# A nanobody against a Daviesbacteria nucleotidyl transferase domain

The target is a polymerase nucleotidyl transferase domain-containing protein from Candidatus Daviesbacteria, and the binder is a 121-residue nanobody.

Target sequence: MGAETESRIDLARQATDLIVTYSRPQVRQVILFGSVARGQARPESDIDLCVVVPKWQDLEEGLLMERLREHLVVNRITVGPGAGEVHLHLFDELYLQQVAHEYMPELDEITLGVVAGIRKGRVLFG

Starting nanobody: EVQLVESGGGLVQPGGSLRLSCAASGRSFRVYRMGWFRQAPGKGRELVASINPIDGDTYYPDSVEGRFTISRDNAKRMVYLQMNSLRAEDTAVYYCAATLGVSFSSPLAYWGQGTQVTVSS

Modelled complex:
Amino acid sequence: MGAETESRIDLARQATDLIVTYSRPQVRQVILFGSVARGQARPESDIDLCVVVPKWQDLEEGLLMERLREHLVVNRITVGPGAGEVHLHLFDELYLQQVAHEYMPELDEITLGVVAGIRKGRVLFG
Amino acid sequence: EVQLVESGGGLVQPGGSLRLSCAASGRSFRVYRMGWFRQAPGKGRELVASINPIDGDTYYPDSVEGRFTISRDNAKRMVYLQMNSLRAEDTAVYYCAATLGVSFSSPLAYWGQGTQVTVSS
């Protein structure tokens, strides 16, 4: 695991602590996925976090995402100049269970890559 | 991947009705949360309806609850927005959106080009 990957995992853990602290409703899981989770981070790699919540009202989702992004900026959780971003991907528990079990064979390559990546991701909380 | 094309916008009198359609492409359509947004001049984009791909639950903000209805047809890969009792303040460009998961602000979201709805007397 290279230095780029280790530094990004540390940032992902810092971001996860903030997410858990400031979430409403309470976050059920945070899962690191993508190139960082696979040990393949490059200097330009994003940090992809799947934030798992209970089933949720769409209006409250918008406020949650704005609040979390603001906290990340205020606390300077960044990958550095010219580096990628911390990307938050909100999923509810039922969606992940159903898509992962019932719909995987139907998915196109891009969608499958995301769902499979989350399933094989590193659980940072929960 | 998903490509989205809206249609059905136009000019309508207050109290009238309009049905927007969104044609979606891509074989993963059925697992995407679909939504309709609108953007009035000088304002931000606002969610007006969404439909959960798994259980079919719908969401509407108070401003359109009871007047707008979202629906989807997985076989035809279509999403619809039925708009009734239209008001001048409903005037906006309406966008169809698709996202994996629950967030339309996600990098995983897809957007159509928009269709204009104008409500004027």
């Amino acid at each position: 695991m290279g230095a780029e990957t280790e530094s990004r995992i540390d940032l992902a853990r810092q971001a996860t602590d903030l997410i858990v602290t400031y979430s409403r409703p309470q976050v059920r899981q945070v899962i690191l996925f993508g190139s960082v989770a696979r040990g393949q981070a490059r200097p330009e790699s994003d940090i992809d976090l799947c934030v798992v919540v209970p089933k949720w009202q769409d209006l409250e989702e918008g406020l949650l995402m704005e609040r979390l992004r603001e906290h990340l900026v205020v606390n300077r959780i960044t990958v550095g100049p010219g580096a990628g971003e911390v990307h938050l991907h909100l999923f509810d528990e039922l969606y992940l269970q159903q898509v992962a079990h019932e719909y995987m064979p139907e998915l196109d390559e891009i969608t499958l890559g995301v769902v499979a990546g989350i399933r094989k991701g590193r659980v940072l909380f929960g | 991947e998903v490509q989205l094309v809206e249609s059905g916008g136009g000019l309508v009198q207050p109290g009238g009705s309009l049905r927007l359609s969104c044609a979606a492409s891509g074989r993963s359509f059925r697992v995407y949360r679909m939504g309709w947004f609108r953007q009035a001049p000088g304002k931000g984009r606002e969610l007006v309806a969404s439909i959960n791909p798994i259980d079919g639950d719908t969401y509407y903000p108070d401003s359109v609850e009871g007047r707008f209805t979202i629906s989807r047809d997985n076989a035809k890969r279509m999403v619809y927005l039925q708009m009734n009792s239209l008001r001048a303040e409903d005037t906006a460009v309406y966008y169809c959106a698709a996202t994996l998961g629950v967030s339309f602000s996600s990098p995983l979201a897809y957007w159509g080009q928009g269709t204009q709805v104008t409500v004027s007397s």

The site spans a target strand from His87 to Asp92, the helix carrying Tyr95, an acidic loop around Glu106 and neighbouring helices. Residues are numbered sequentially along each chain, not by an antibody scheme. The structures and binding effects are plausible, but all are computed rather than measured. Each mutant is built on and compared with the current lead, the best design so far.

## CDR1 and CDR2 around the target's Tyr95 helix

In the starting nanobody, Arg33 forms a salt bridge with the target's Asp58. How does the swap R33I affect recognition of the target?

Predicted recognition suffers, and the starting design stays. The mutant cannot be placed reliably on the target, so loss of the salt bridge is only a possible cause.

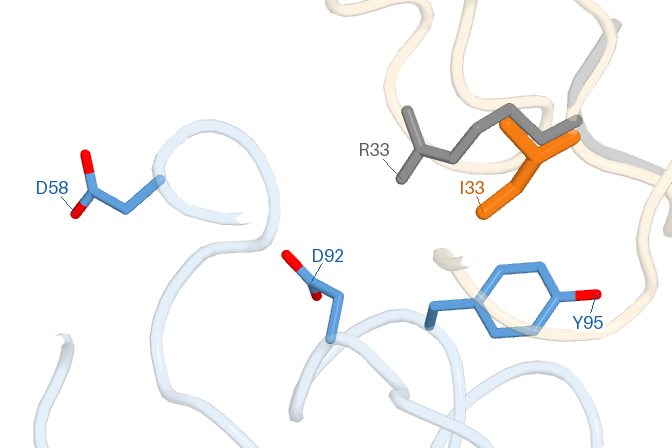
R33I near Asp58, Asp92 and Tyr95, with the old side chain gray, the new one orange and the target's residues blue. Only one of the repeated predictions is pictured each time, with dashes for its possible hydrogen bonds; some don't hold up in repeat predictions, and the text doesn't count them.

The binder's Met34 has no steady target contact, while Ile54 rests against the target's Leu94, Tyr95 and Gln98. What do M34V and I54F together do to affinity?

Predicted affinity increases, and both swaps are kept. Val34 has no steady contact either, but Phe54 meets the target's Tyr95, Gln98, Val99 and Met104. Among other shifts, the binder's Arg30 gains a salt bridge to Glu102, and its Asp55 loses one to Lys55. The broad ring may cover the helix better, though neither swap can be credited alone.

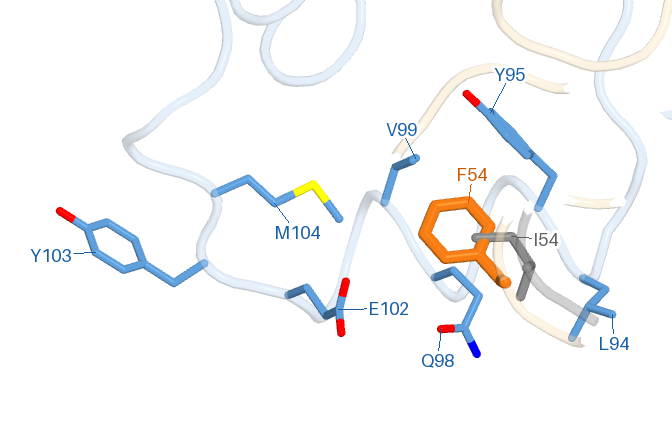
I54F with the target's Leu94, Tyr95, Gln98, Val99 and Met104.

The binder's Arg33 now pairs with the target's Asp92. Does an R33I mutant made here retain less affinity than the current lead?

No, it is predicted to hold more, and it becomes the lead. Ile33 lies against the target's Tyr95, as the binder's Val102 now does too. A nonpolar side chain suits that ring, but the earlier result suggests that the benefit depends on the swaps at 34 and 54.

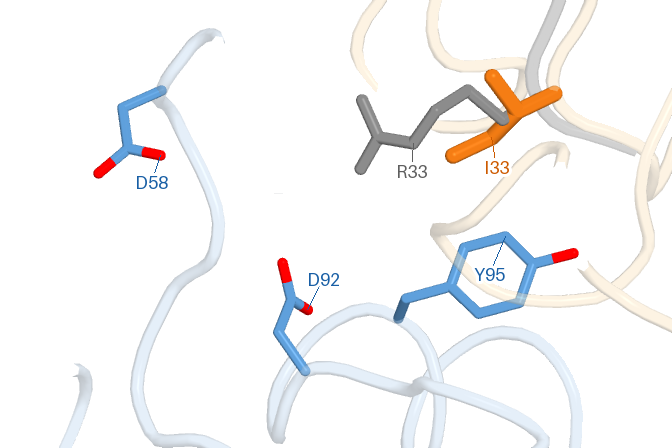
R33I with the target's Asp58, Asp92 and Tyr95.

## CDR3 at the target's strand

The binder's Val102 sits among the target's Trp56, Leu90, Phe91, Asp92 and Tyr95, with a backbone hydrogen bond to Leu90. How well does a V102T mutant recognise the target?

Modelled recognition suffers, so valine stays. Thr102 keeps the backbone bond and the Phe91 contact and adds hydrogen bonds to the target's Glu61 and Leu90, but no longer leans on Trp56, Asp92 or Tyr95. The polar bonds probably fail to repay the lost nonpolar contact.

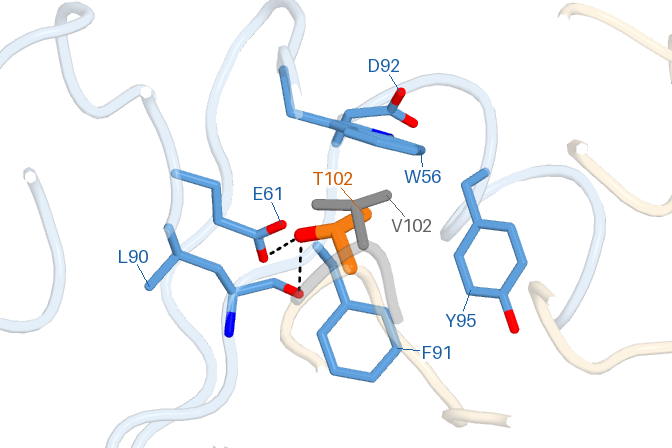
V102T with the target's Trp56, Glu61, Leu90, Phe91 and Tyr95.

## CDR1 and the acidic loop

The binder's Arg30 forms salt bridges with the target's Glu102 and Glu106. What effect does R30N have on affinity?

The prediction shows no discernible effect, and the swap is not kept. Asn30 makes no steady contact. The bridges may be worth little overall, as often happens when water competes for charged groups.

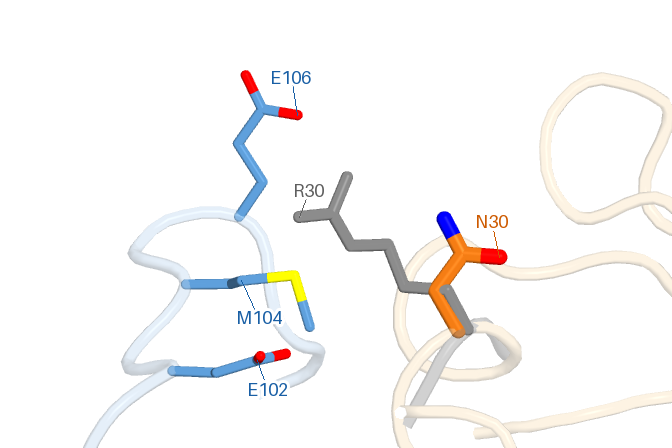
R30N with the target's Glu102, Met104 and Glu106.

The binder's Val31 touches the target's Val99 and Leu107 and hydrogen-bonds through its backbone to Tyr95, which Ile33 also contacts. Does a mutant with V31K and I33W retain less affinity than the current lead?

Yes, it is predicted to retain far less, and both swaps are dropped. No dependable bound arrangement emerges. A charge among nonpolar residues or an oversized ring could each be responsible.

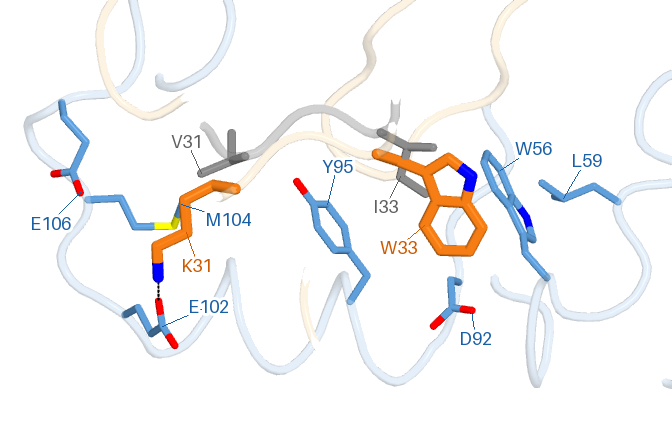
V31K and I33W with the target's Trp56, Asp92, Tyr95, Glu102 and Glu106.

The binder's Arg27 lies along the target's Glu106 and Asp108, hydrogen-bonding to the Glu106 backbone. What does R27Y mean for recognition?

Predicted recognition suffers, so arginine stays. Tyr27 touches only Glu106, without the hydrogen bond. The binder also loses the links from Ser28 to Thr111, Arg30 to Glu106 and Leu100 to Tyr95, so the cost may lie partly beyond position 27.

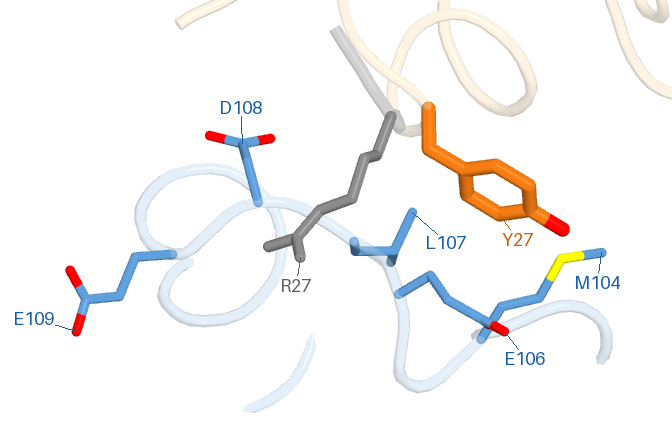
R27Y with the target's Glu106, Leu107 and Asp108.

## CDR3 between the helices and the strand

The binder's Leu100 nestles against the target's Tyr95, Thr111 and Val114. How does affinity respond to L100Y?

Computed affinity decreases sharply, and leucine stays. The mutant's position on the target is uncertain. A space that suits leucine may be too tight for a longer, rigid ring with a polar tip.

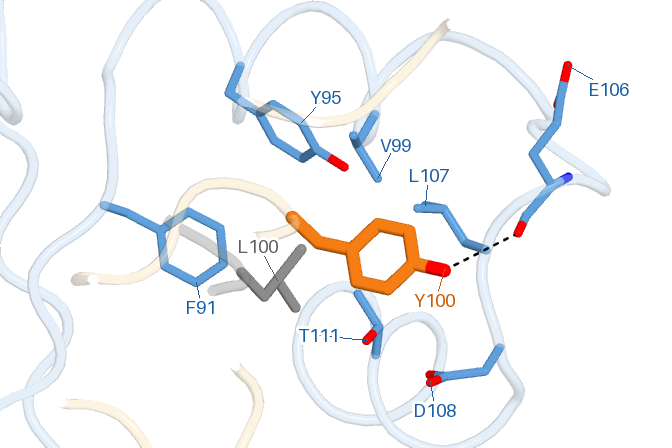
L100Y with the target's Phe91, Tyr95, Val99 and Thr111.

The binder's Ser106 only grazes the target's Leu88 and His89. Does the S106G mutant retain less affinity than the current lead?

No, it is expected to hold more, and the swap is carried forward. Gly106 just brushes the target's Met65, Arg69 and Leu88. Farther away, the binder's Asn52 and Asp55 gain hydrogen bonds to Gln98, while its Leu100 and Gly101 lose interactions with Tyr95. Local contacts do not explain the gain; glycine's flexibility may let the loop settle differently.

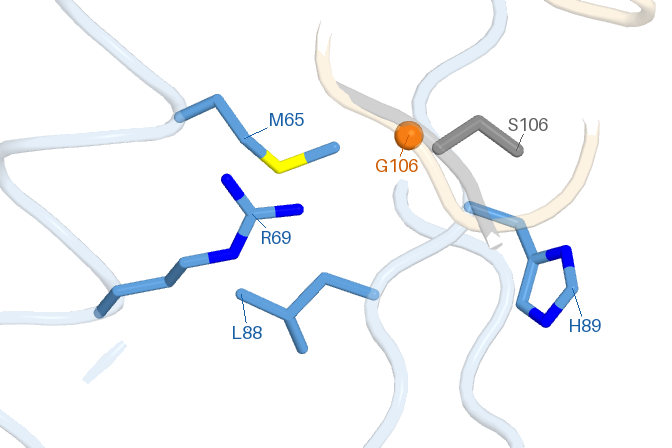
S106G with the target's Met65, Arg69, Leu88 and His89.

The binder's Gly101 makes faint contact with the target's Leu90, Phe91 and Tyr95. How does G101R affect recognition?

Predicted recognition suffers badly, so glycine stays. No trustworthy complex is obtained. Faint contact need not mean spare room, and a long, charged side chain may not fit beside these largely nonpolar residues.

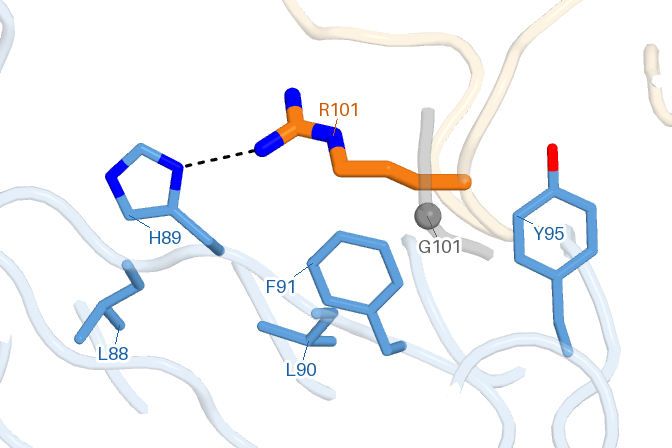
G101R with the target's Leu90, Phe91 and Tyr95.

## Contacts across the three binding loops

The binder's Phe54 covers the target's Tyr95, Gln98 and Val99. What does F54Q do to affinity?

Modelled affinity decreases greatly, and phenylalanine stays. Gln54 still meets Tyr95 and Gln98 but misses Val99, and the binder's Pro53 comes away from Tyr95. This patch of helix appears to prefer a broad nonpolar surface to a flexible amide.

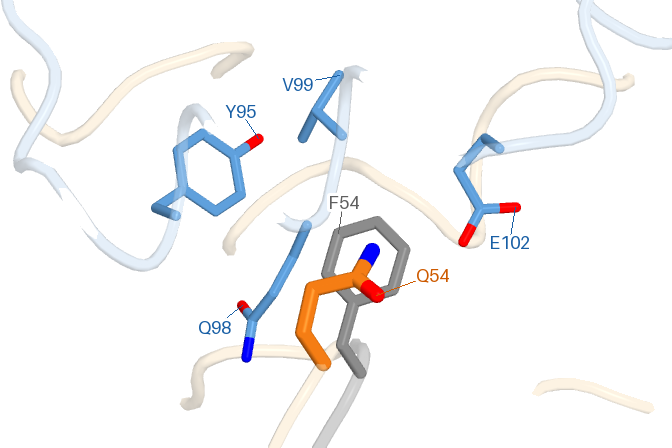
F54Q with the target's Tyr95, Gln98 and Val99.

The binder's Ser105 hydrogen-bonds to the target's Arg69 through both backbone and side chain. Does the S105K mutant retain less affinity than the current lead?

No, it is predicted to retain about the same, and the lead is unchanged. Lys105 keeps the backbone bond, touches the target's Gly62 and forms a salt bridge with Glu66. These gains may simply offset the lost hydroxyl bond.

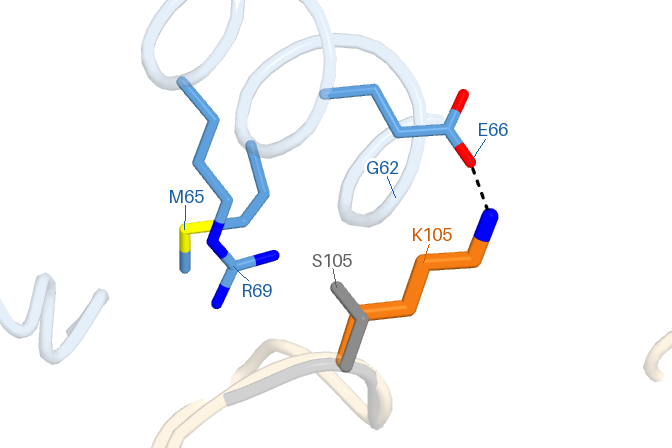
S105K with the target's Gly62, Glu66 and Arg69.

The binder's Tyr32 rests on the target's Thr111 and hydrogen-bonds to it, while Ser105 bonds to the target's Arg69. How does recognition fare with Y32N and S105P together?

It suffers heavily in the prediction, and neither swap is kept. The mutant has no reliable placement. Asparagine may be too short to reach Thr111, or proline may distort CDR3, but the two effects cannot be separated.

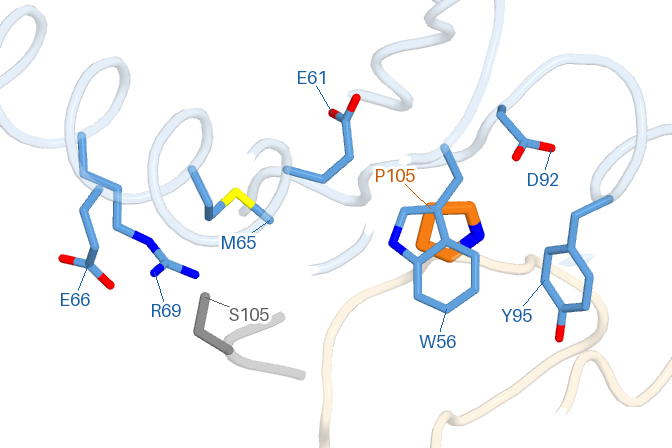
S105P, with the mutant laid onto the earlier design's pose, near the target's Glu61, Met65, Glu66 and Arg69.

The binder's Gly101 still skims the target's Leu90, Phe91 and Tyr95. What is the effect of G101P on affinity?

Predicted affinity decreases steeply, so glycine stays. Again the bound arrangement is unresolved. Since arginine and proline both fare poorly, this position probably needs glycine's small size, its backbone freedom, or both.

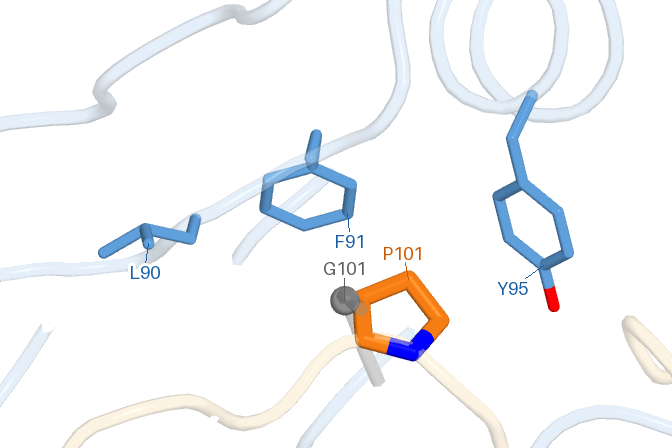
G101P with the target's Leu90, Phe91 and Tyr95.

The binder's Asn52 hydrogen-bonds to the target's Gln98. Does the N52Y mutant retain less affinity than the current lead?

No, its computed affinity is about the same, and asparagine stays. Neither Tyr52 nor the binder's Asp55 bonds to Gln98. Instead, the ring meets the target's Lys55, Asp92 and Tyr95 and hydrogen-bonds to Asp92, in what looks like an even trade.

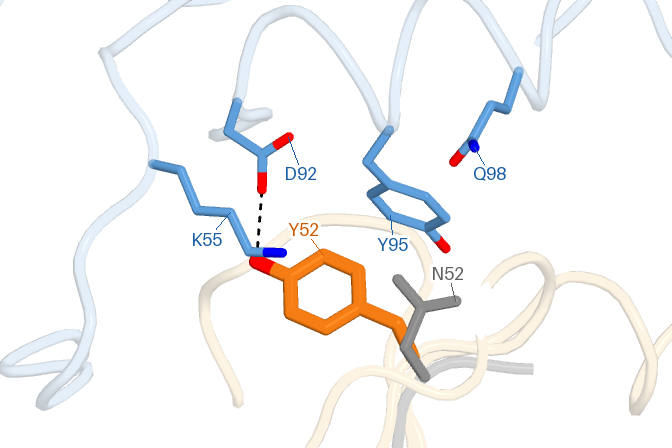
N52Y with the target's Lys55, Asp92, Tyr95 and Gln98.

The binder's Arg27 now runs along the target's Glu106, Leu107 and Asp108, hydrogen-bonding to the backbones of Glu106 and Leu107. How does R27Y affect recognition with Gly106 in the binder?

Predicted recognition looks essentially the same, and the swap is not kept. As before, Tyr27 touches only Glu106, and the binder's Arg30 loses its bridge to that residue. This time the binder's Ser28 keeps its bond to Thr111, which may help explain the milder result.

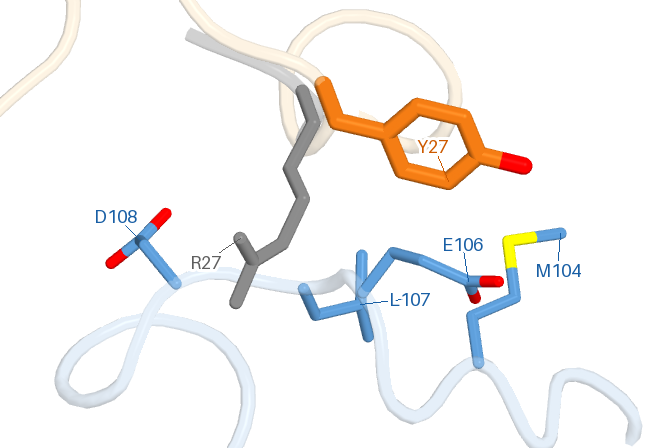
R27Y with the target's Met104, Glu106, Leu107 and Asp108.

The binder's Asn52 still bonds to the target's Gln98. What happens to affinity with N52L?

Predicted affinity decreases sharply, and asparagine stays. Leu52 finds no steady partner. Despite some new contacts elsewhere, the binder's Asp55 loses its bond to Gln98 and its Val102 leaves Tyr95. Like tyrosine, leucine gives up the Gln98 bonds, but it seems to offer nothing of its own in return.

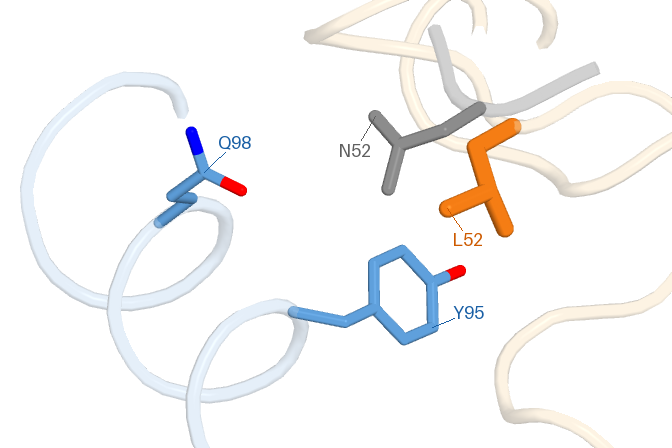
N52L with the target's Tyr95 and Gln98.

## The whole interface

The best design is the S106G mutant, which also carries R33I, M34V and I54F. It is predicted to bind far better than the starting nanobody, and its interface is modelled with confidence.

Final nanobody: EVQLVESGGGLVQPGGSLRLSCAASGRSFRVYIVGWFRQAPGKGRELVASINPFDGDTYYPDSVEGRFTISRDNAKRMVYLQMNSLRAEDTAVYYCAATLGVSFSGPLAYWGQGTQVTVSS

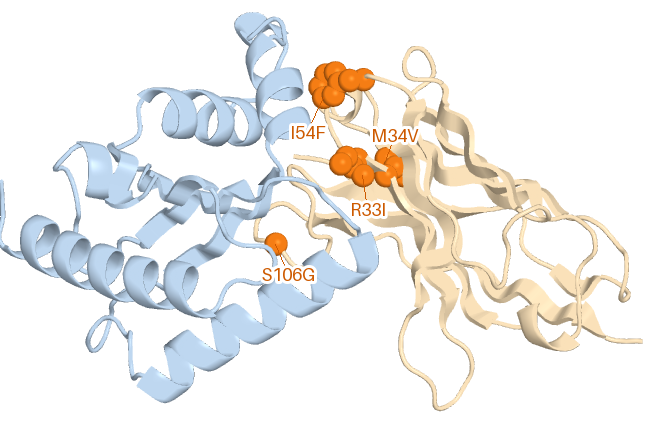
The final complex, with the target pale blue, the binder pale orange and the side chains that differ from the start as orange spheres.

The predictions favor a binder that surrounds the target's Tyr95 helix and adjoining strand with nonpolar side chains: phenylalanine at 54, leucine at 100, valine at 102 and, once Val34 and Phe54 are present, isoleucine at 33. They also favor glycine at binder positions 101 and 106, and a side chain at 52 that can hydrogen-bond, whether asparagine to the target's Gln98 or tyrosine to its Asp92.

Salt bridges at binder positions 30 and 105 appear to matter little, while arginine is the safer choice at 27. The predictions argue against polar replacements at 54 and 102, tyrosine at 100, arginine or proline at 101 and leucine at 52, as well as the pairs V31K with I33W and Y32N with S105P.